# Antibody substitutions against a Shewanella YqcC-like protein

A tyrosine on a helix of the target, a YqcC-like domain-containing protein from Shewanella, lay where both chains of the starting antibody Fv met it.

Target sequence: MRTVNAREKLLALETELAKQGLLSTVAPTEQALASTTPFACDVMPFEQWLQFIFLPKMHYLIDNQMPLPTAISIAPMAEHVWAANIEYKRVIQLLTELDALLSHAP

Starting Fv: VH: QVQLQQSGPRLVRPSQTLSLTCAISGDSVSSTDFDWNWIRQSPSRGLEWLGYTYYSGSWNNDYAVSVKSRITVNPDTSRNQFTLQLNSVTPEDTALYYCARKLDWLPYFYWGQGTLVTVSS VL: QSALTQPASVSGSPGQSITISCTGTSSDIRLIERVSWYQQHPDKAPKVLLYYYRFRLSGVSSRFSGSKSGNTASLTISGLQAEDQADYHCSSRLPNNRFVFGGGTKLTVL

This is the structural model for those sequences.
């Protein structure tokens, strides 16, 4: 139930990122992909962290039936980064819904 | 730069154990970021993933079903390496053997140079 | 038989575009989404070009691109060059972090 809902939100997020022109076809370096800084903010823009780290890691966890994160807060970062970008409202809404979905205790 | 350096015998007799070593420089075999894999390549079967080991609080393994009864992949933290053991080999195990590193959540490998192992009498 | 099927060979002339397919043999559409593409020159180890069917590694020429349609992932090489002559492999991550490879495709540049 929760993992099925999480997958659906991830796919909707990917669709909206594509619609808004936020996706790239060139991946960051492997060193950047291994960053341990929150949101990899030292080595890539926020939308690239979503595309190349967050989304692939979430799909990896779901695919391997591993525990999903339960203390997650992505939407505040999105609101900060895109404060002037009202066109990204749907992206931020999906991230807010995803934060809520993953943070709820059973 | 990360390097994977393979070593081991290139000729093994049928029914014996094939044993290969992959030495790692630039990374630690006990890093929680990486999975340590063996893959082989033969003309008849192409590329075949054989299995891997990784550290996540404890050492873990998984192996391809086709070799699961005969294979062991072991880390050696003191030498910063990992090994392949394949028991009871036959000529059908003749192949070019690669060790490979993967960032655990990514779906692609970084490959060693390869070691051709011939199984024959 | 692998869960991923590739043509055994393809050919093209310099400057042309060619496409190499990697078709899943199951109804699991996610298998194709996790496809990685490798280039392998003679006597060399495979080298990754793309992953998650479309993401190109830093340093890989923009002449290489990936797409998917239905149950097939495709590698396209535009502006074909002599050095592109090599074997090309697709792979994917199965459940439980196991892996499968396609049979490989030999690209000949005429």
């Amino acid at each position: 139930m929760r993992t099925v809902n999480a997958r659906e939100k991830l796919l909707a997020l990917e669709t909206e990122l594509a619609k808004q022109g936020l996706l790239s076809t060139v991946a960051p370096t492997e060193q950047a992909l291994a960053s341990t800084t929150p949101f990899a903010c030292d080595v890539m823009p926020f939308e690239q962290w979503l595309q190349f780290i967050f989304l692939p890691k979430m799909h990896y966890l779901i695919d391997n039936q591993m525990p999903l994160p339960t203390a997650i807060s992505i939407a505040p970062m999105a609101e900060h980064v895109w404060a002037a970008n009202i066109e990204y409202k749907r992206v931020i809404q999906l991230l807010t819904e995803l934060d809520a979905l993953l943070s709820h205790a059973p | 730069q990360v390097q994977l350096q393979q070593s081991g015998p290139r000729l093994v007799r049928p029914s014996q154990t094939l044993s290969l070593t992959c030495a790692i420089s630039g990374d630690s075999v006990s890093s929680t970021d990486f999975d340590w894999n063996w893959i082989r390549q033969s003309p008849s079967r192409g590329l075949e993933w054989l299995g891997y080991t990784y550290y996540s609080g404890s050492w873990n393994n998984d192996y391809a079903v086709s070799v699961k009864s005969r294979i062991t992949v072991n880390p050696d933290t003191s030498r910063n390496q990992f090994t392949l053991q394949l028991n009871s080999v036959t000529p059908e195990d003749t192949a070019l053997y690669y060790c490979a590193r993967k960032l655990d959540w990514l779906p692609y490998f970084y490959w060693g140079q390869g070691t051709l192992v011939t199984v024959s009498s | 038989q692998s869960a991923l099927t590739q043509p055994a060979s393809v050919s093209g002339s310099p400057g042309q575009s060619i496409t190499i397919s990697c078709t899943g043999t199951s109804s699991d559409i996610r298998l194709i989404e996790r496809v990685s593409w490798y280039q392998q020159h003679p006597d060399k180890a495979p080298k990754v070009l793309l992953y998650y069917y479309r993401f190109r590694l830093s340093g890989v020429s923009s002449r290489f691109s990936g797409s998917k349609s239905g149950n097939t992932a495709s590698l396209t090489i535009s502006g074909l060059q002599a050095e592109d002559q090599a074997d090309y492999h697709c792979s994917s991550r199965l459940p439980n972090n196991r892996f499968v490879f396609g049979g490989g495709t030999k690209l000949t540049v005429l």

Numbering runs sequentially along each chain. That tyrosine, target Y60, touched heavy-chain W105 and light-chain R93. Nearby, light-chain CDR-L2 ran along the target loop containing T25 and A27, while antibody arginines paired with target E30 and D63.

All structures and binding outcomes here were computed predictions, and none was measured. Each variant was built on the best design so far, called the baseline, and compared with it.

## 1. Light-chain R34K and R54F

Light-chain R34, in CDR-L1, formed a salt bridge with target D63, and light-chain R54, in CDR-L2, grazed target T25. With lysine and phenylalanine in their places, the variant ranked far worse and was set aside. It could not be positioned reliably on the target, so no contacts explained the loss.

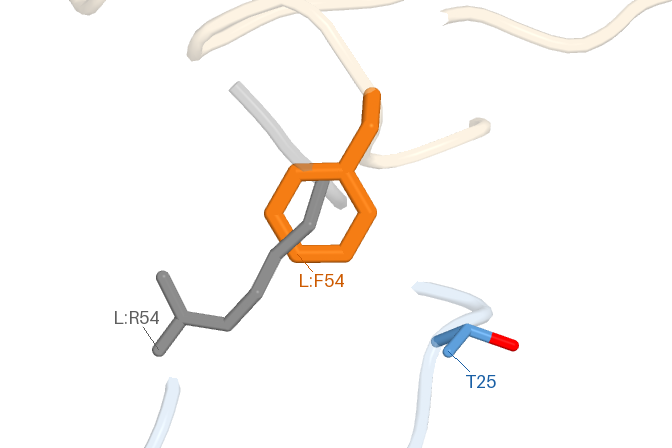
Light-chain R54F is shown by target T25, with the old side chain gray, the new one orange and the target blue. In every panel, a dashed line is a polar contact in that particular model; the text follows the consensus of the predictions, so the two can differ.

## 2. Light-chain F55I

Light-chain F55, in CDR-L2, rested against target Q51 and F52. With isoleucine there, predicted affinity rose sharply, and this became the baseline. I55 kept the contact with target F52 and exchanged Q51 for T25 and A27, although heavy-chain L103 loosened from target L33. The smaller, branched side chain probably fitted better between the target's loop and helix.

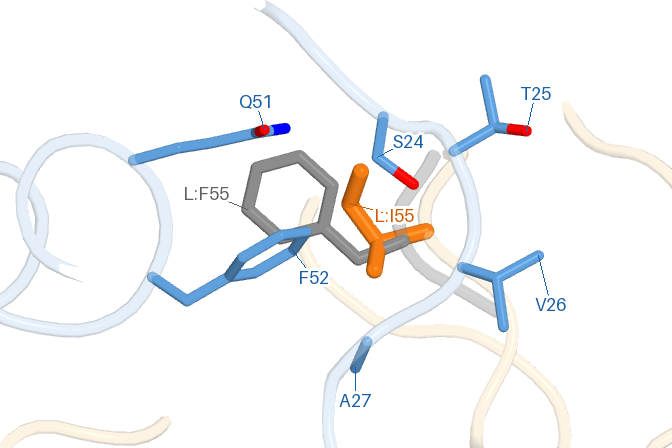
Light-chain F55I is shown among target T25, A27, Q51 and F52.

## 3. Heavy-chain L106R and light-chain R34K

Heavy-chain L106, in CDR-H3, only brushed target L33, while light-chain R34 paired with target D63. The two substitutions were predicted to be severely damaging and were dropped. Light-chain K34 kept the salt bridge, heavy-chain R106 lay against target L33, and heavy-chain Y108 gained a hydrogen bond to target E30. Placing a charge beside a leucine may have been costly, but R34K had now appeared in two poor variants and was also suspect.

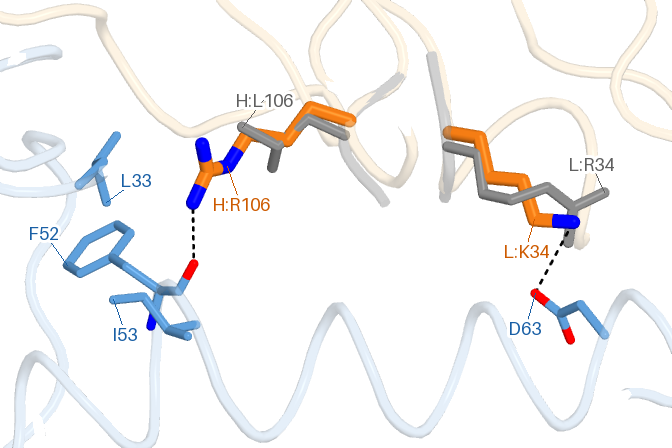
Heavy-chain L106R and light-chain R34K appear with target L33, F52, I53 and D63.

## 4. Heavy-chain W105E and light-chain R30E

Glutamate replaced both heavy-chain W105, which covered target P56, K57 and Y60, and light-chain R30, which sat against the like-charged target R7. Predicted affinity fell steeply, and the baseline stood. No dependable binding arrangement emerged. Losing the large CDR-H3 ring plausibly outweighed any relief of charge repulsion, though the two effects were not separated.

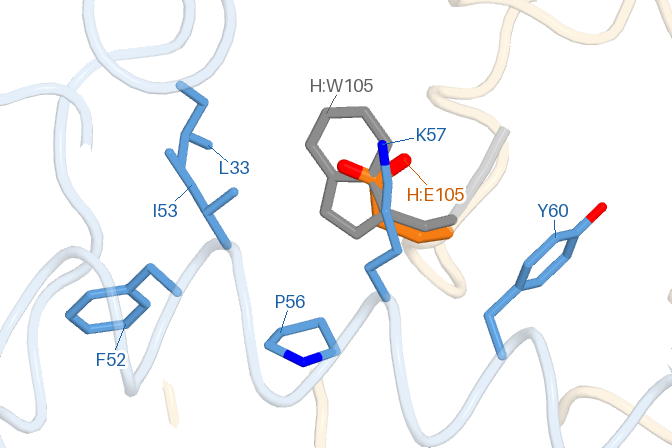
Heavy-chain W105E is drawn with the target surface around P56, K57 and Y60.

## 5. Heavy-chain W105Y and light-chain R93Y

Heavy-chain W105 shared target Y60 with light-chain R93, a CDR-L3 residue that also formed a salt bridge with target D63. Tyrosine at both positions was predicted to be tolerated, without displacing the baseline. Heavy-chain Y105 still covered target P56, K57 and Y60, and light-chain Y93 hydrogen-bonded to target D63. Each may have preserved enough of the old interaction, or opposing effects may have cancelled.

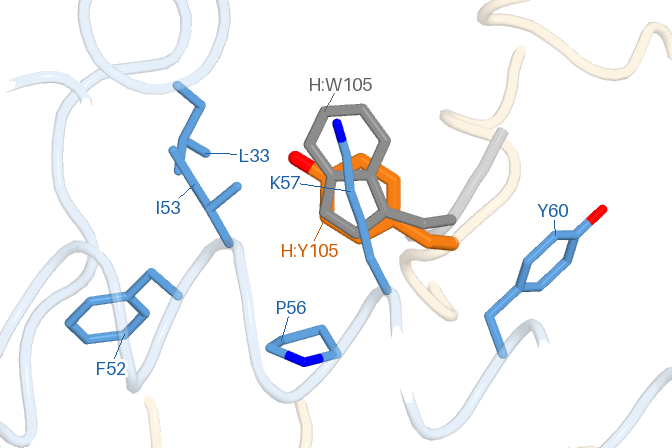
Heavy-chain W105Y is shown facing target P56, K57 and Y60.

## 6. Heavy-chain L103H and light-chain L57I

Both leucines made only marginal contact, heavy-chain L103 with target L33 and light-chain L57 with target V26. The variant ranked about level with the baseline and was not kept. Neither new side chain engaged the target consistently, although heavy-chain W105 gained contact with target F52 and I53. The leucines had apparently contributed little.

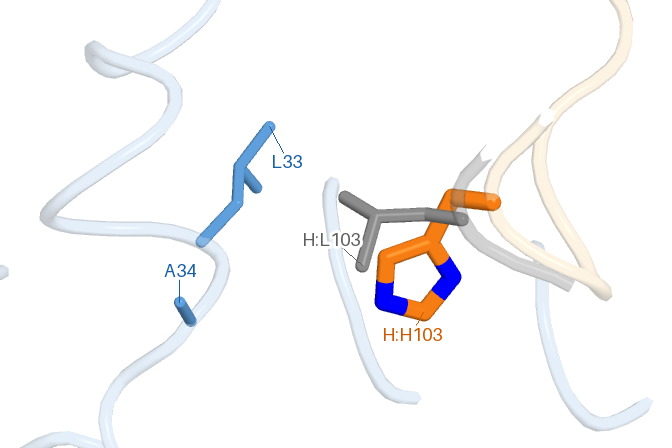
Heavy-chain L103H appears near target L33 and A34.

## 7. Heavy-chain D104E and light-chain Y52V

Heavy-chain D104, in CDR-H3, just reached target Y60, and light-chain Y52, in CDR-L2, leaned on target P56. Predicted binding hardly changed with these substitutions, so the baseline remained. The longer heavy-chain E104 lay against target Y60 and hydrogen-bonded to it, and heavy-chain L103 regained target L33, but light-chain V52 lost touch with the target. Gains on one chain may have offset the loss on the other.

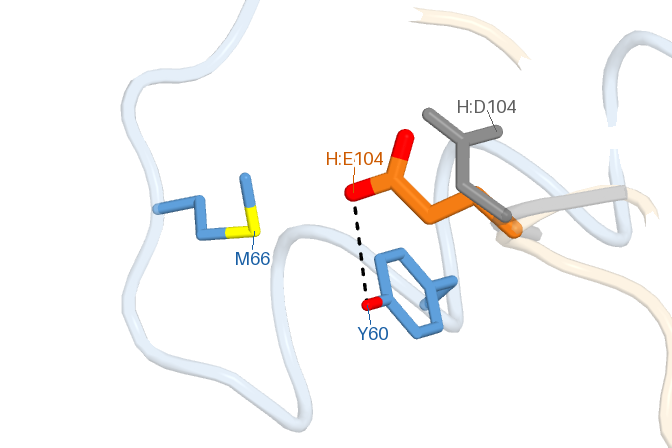
Heavy-chain D104E is drawn with target Y60 and M66.

## 8. Heavy-chain S31N and L103R

Heavy-chain S31, in CDR-H1, had no lasting target contact, and heavy-chain L103, in CDR-H3, skimmed target L33. Together the substitutions were predicted to improve binding, and both entered the baseline. N31 stayed out of contact, whereas R103 formed a salt bridge with target E30. A long, positive side chain reaching that acid was the likelier source of the gain, though this variant did not isolate it.

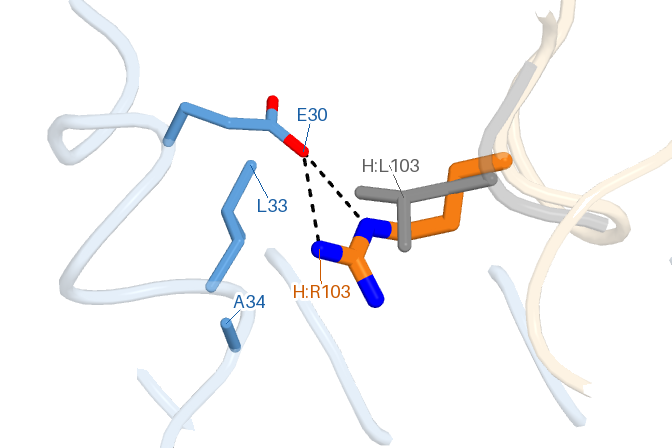
Heavy-chain L103R is shown with target E30, L33 and A34.

## 9. Heavy-chain W105Y and light-chain N96L

Heavy-chain W105 now spanned target F52, I53, P56, K57 and Y60, while light-chain N96, in CDR-L3, lightly touched target D63 and N64. This variant ranked better, and both substitutions were carried forward. Heavy-chain Y105 covered only target P56, K57 and Y60, and light-chain L96 made a backbone hydrogen bond to target N64. The smaller ring seemed sufficient, and leucine may have settled the CDR-L3 backbone, but neither could be credited alone.

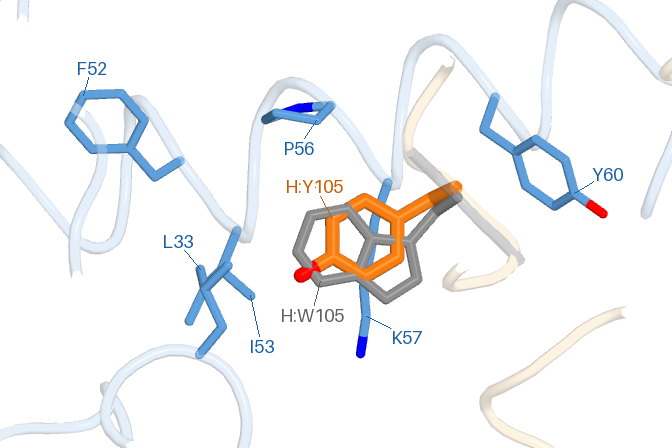
Heavy-chain W105Y appears alongside target F52, I53, P56, K57 and Y60.

## 10. Light-chain R34E

In this baseline, light-chain R34 was only in glancing contact with target D63. Reversing its charge was predicted to be tolerated, and the baseline was retained. E34 had no stable partner, and light-chain R93, L96 and N97 lost their respective contacts with target D63, N64 and Y60. The contacts did not explain why this cost so little, but a positive charge at light-chain position 34 appeared dispensable here.

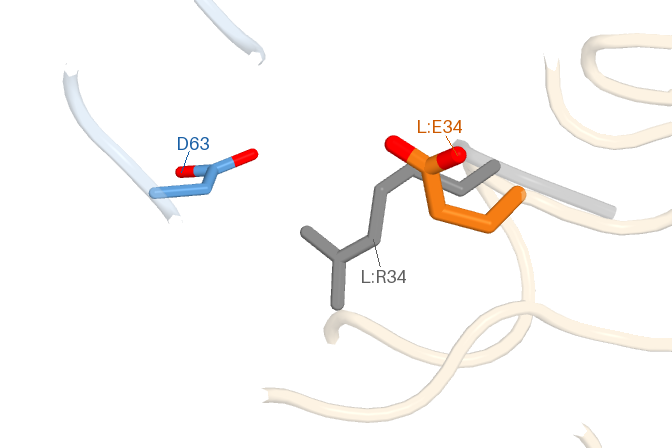
Light-chain R34E is drawn with target D63.

## 11. Heavy-chain L106I and light-chain R56W

Heavy-chain L106 lay at the fringe of target L33 and P56, and light-chain R56, in CDR-L2, hydrogen-bonded to target T25 and A27, backbone to backbone. The pair was predicted to impair binding and was discarded. Light-chain W56 kept those bonds and pressed against target T25 and V26, but light-chain S58 came away from target T29. The bulky ring may have disturbed the fit of the two loops, or the branching of heavy-chain I106 may have strained CDR-H3.

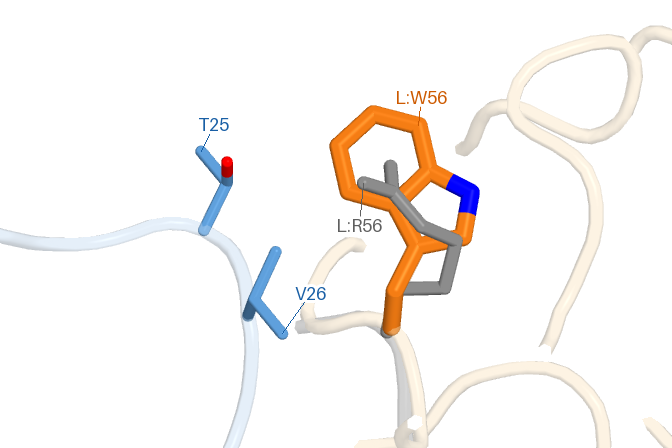
Light-chain R56W is shown beside target T25 and V26.

## 12. Light-chain R54L and L96H

Light-chain R54 skirted target L23, S24, T25 and Q51, and light-chain L96 held its backbone hydrogen bond to target N64. Predicted affinity stayed about the same, and neither substitution was adopted. L54 only brushed target T25, H96 only brushed target N64, and the salt bridge from light-chain R93 to target D63 disappeared. As in variant 10, these CDR-L3 polar bonds seemed to matter little.

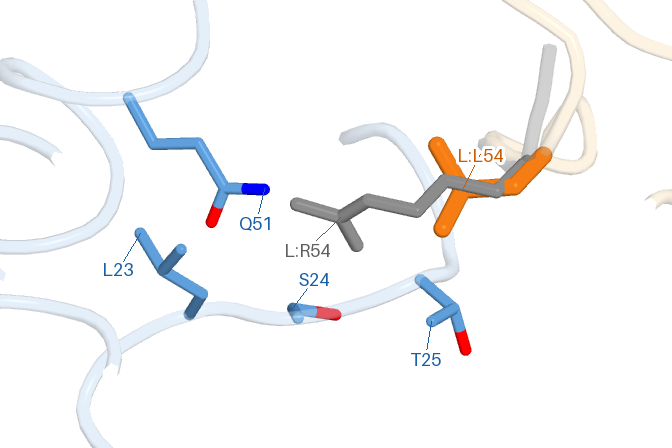
Light-chain R54L appears with target L23, S24, T25 and Q51.

## 13. Heavy-chain R103V

Heavy-chain R103 by now lay against target L33, without a steady salt bridge to target E30. Valine in its place ranked worse, so arginine stayed. V103 made no consistent target contact. This single substitution supported a role for arginine in variant 8 and suggested that its reach mattered, perhaps along with its charge.

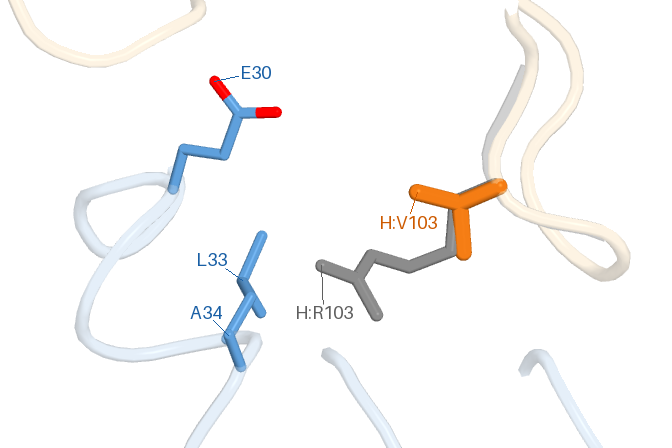
Heavy-chain R103V is drawn near target E30, L33 and A34.

## 14. Heavy-chain Y105V and light-chain R93F

Heavy-chain Y105 sat over target P56, K57 and Y60, and light-chain R93 paired with target D63. Replacing both was predicted to impair binding greatly, leaving the baseline in place. Heavy-chain V105 touched the same residues, but light-chain F93 found no partner. Heavy-chain R103 and light-chain Y52 and L96 also lost contacts, while heavy-chain D104 gained a salt bridge to target K57 and contact with Y60. Valine probably covered the helix less fully than a ring, and phenylalanine could not hydrogen-bond to the aspartate, so either could have contributed.

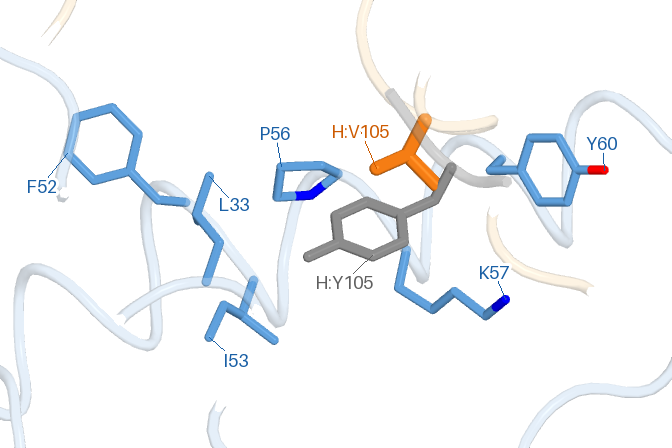
Heavy-chain Y105V is shown opposite target P56, K57 and Y60.

## 15. Heavy-chain Y108F and light-chain R93Y

Heavy-chain Y108, in CDR-H3, hydrogen-bonded to target E30, and light-chain R93 held the salt bridge to target D63. The variant ranked far worse and went no further. Heavy-chain F108, lacking the hydroxyl, lost its contact, while light-chain Y93 lay against target Y60 and D63 and hydrogen-bonded to the latter. Heavy-chain D104 and L106 gained contacts as heavy-chain R103 and light-chain I55 and S58 lost some. Because R93Y had been tolerated in variant 5, the missing hydroxyl was the likelier cause, although the baselines differed.

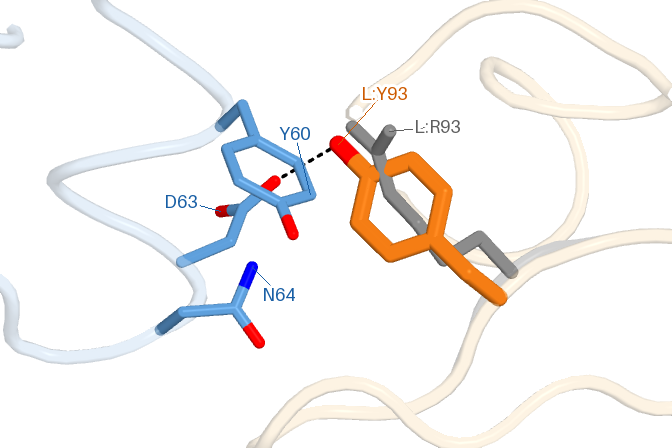
Light-chain R93Y appears with target Y60, D63 and N64.

## 16. Light-chain R56S

Light-chain R56 held target T25 and A27 through its main chain. Shortening it to serine was predicted to be neutral, and the baseline was unchanged. S56 preserved the hydrogen bonds and also touched target V26. Backbone pairing therefore seemed to matter more than the arginine side chain, though variant 11 left doubt about bulky replacements.

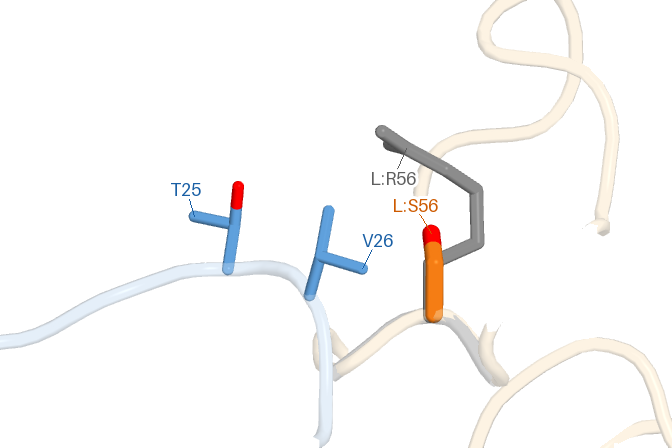
Light-chain R56S is drawn beside target T25 and V26.

## 17. Light-chain R54F

Light-chain R54 made only faint contact with target L23, S24, T25 and Q51. Phenylalanine there ranked about the same and was not taken forward. F54 rested on target T25, apparently at a permissive edge of the site. This pointed to light-chain R34K, or the combination, as the problem in variant 1, although that variant had a different baseline and R34E was later tolerated.

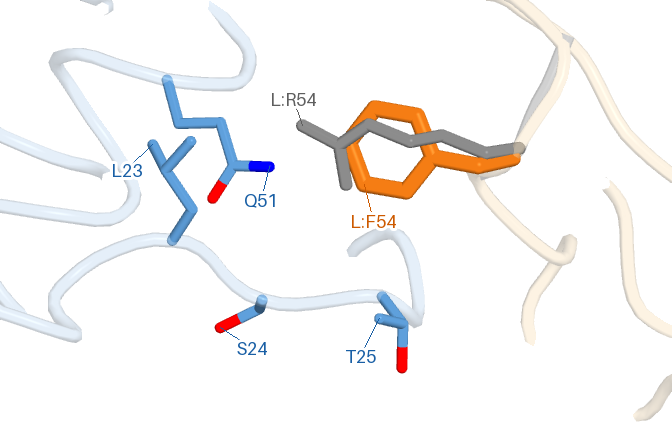
Light-chain R54F is shown with target L23, S24, T25 and Q51.

## The final design and what the target wants

Variant 9 was the best overall. It carried heavy-chain S31N, L103R and W105Y with light-chain F55I and N96L, ranked far better than the start, and had a confidently predicted interface.

Final Fv: VH: QVQLQQSGPRLVRPSQTLSLTCAISGDSVSNTDFDWNWIRQSPSRGLEWLGYTYYSGSWNNDYAVSVKSRITVNPDTSRNQFTLQLNSVTPEDTALYYCARKRDYLPYFYWGQGTLVTVSS VL: QSALTQPASVSGSPGQSITISCTGTSSDIRLIERVSWYQQHPDKAPKVLLYYYRIRLSGVSSRFSGSKSGNTASLTISGLQAEDQADYHCSSRLPLNRFVFGGGTKLTVL

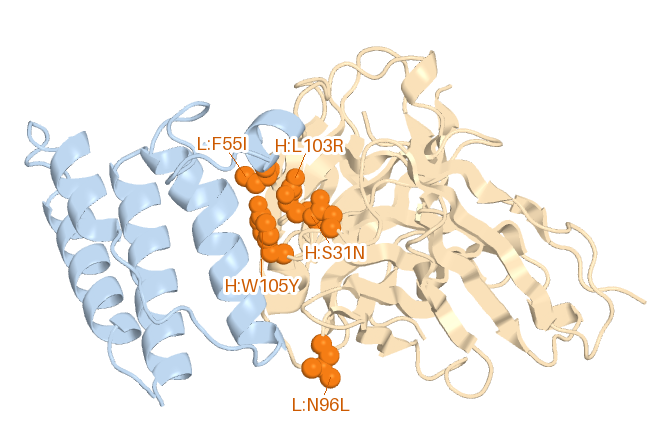
The final complex is shown with the target pale blue, the antibody pale orange and the side chains that differ from the start as orange spheres.

Along the target loop, the predictions favored a compact, branched hydrophobic residue at light-chain position 55, fitted among target T25, A27 and F52. Isoleucine there gave the only large gain from a single substitution. Next to it, light-chain position 56 paired with the target backbone equally well as arginine or serine.

Over target P56, K57 and Y60, they favored an aromatic ring, tyrosine or tryptophan, at heavy-chain position 105. Near target E30 and L33, they favored the long arginine at heavy-chain position 103 and probably the hydroxyl of heavy-chain Y108. Arginine remained the safest choice at light-chain position 93, although its salt bridge to target D63 could be lost without a predicted penalty. Light-chain position 54 accepted varied side chains.

The predictions argued directly against shortening heavy-chain R103 to valine. They also cautioned against glutamate or valine at heavy-chain position 105, heavy-chain L106R and Y108F, and light-chain R34K, R56W and R93F, though each of these was tested only alongside another substitution.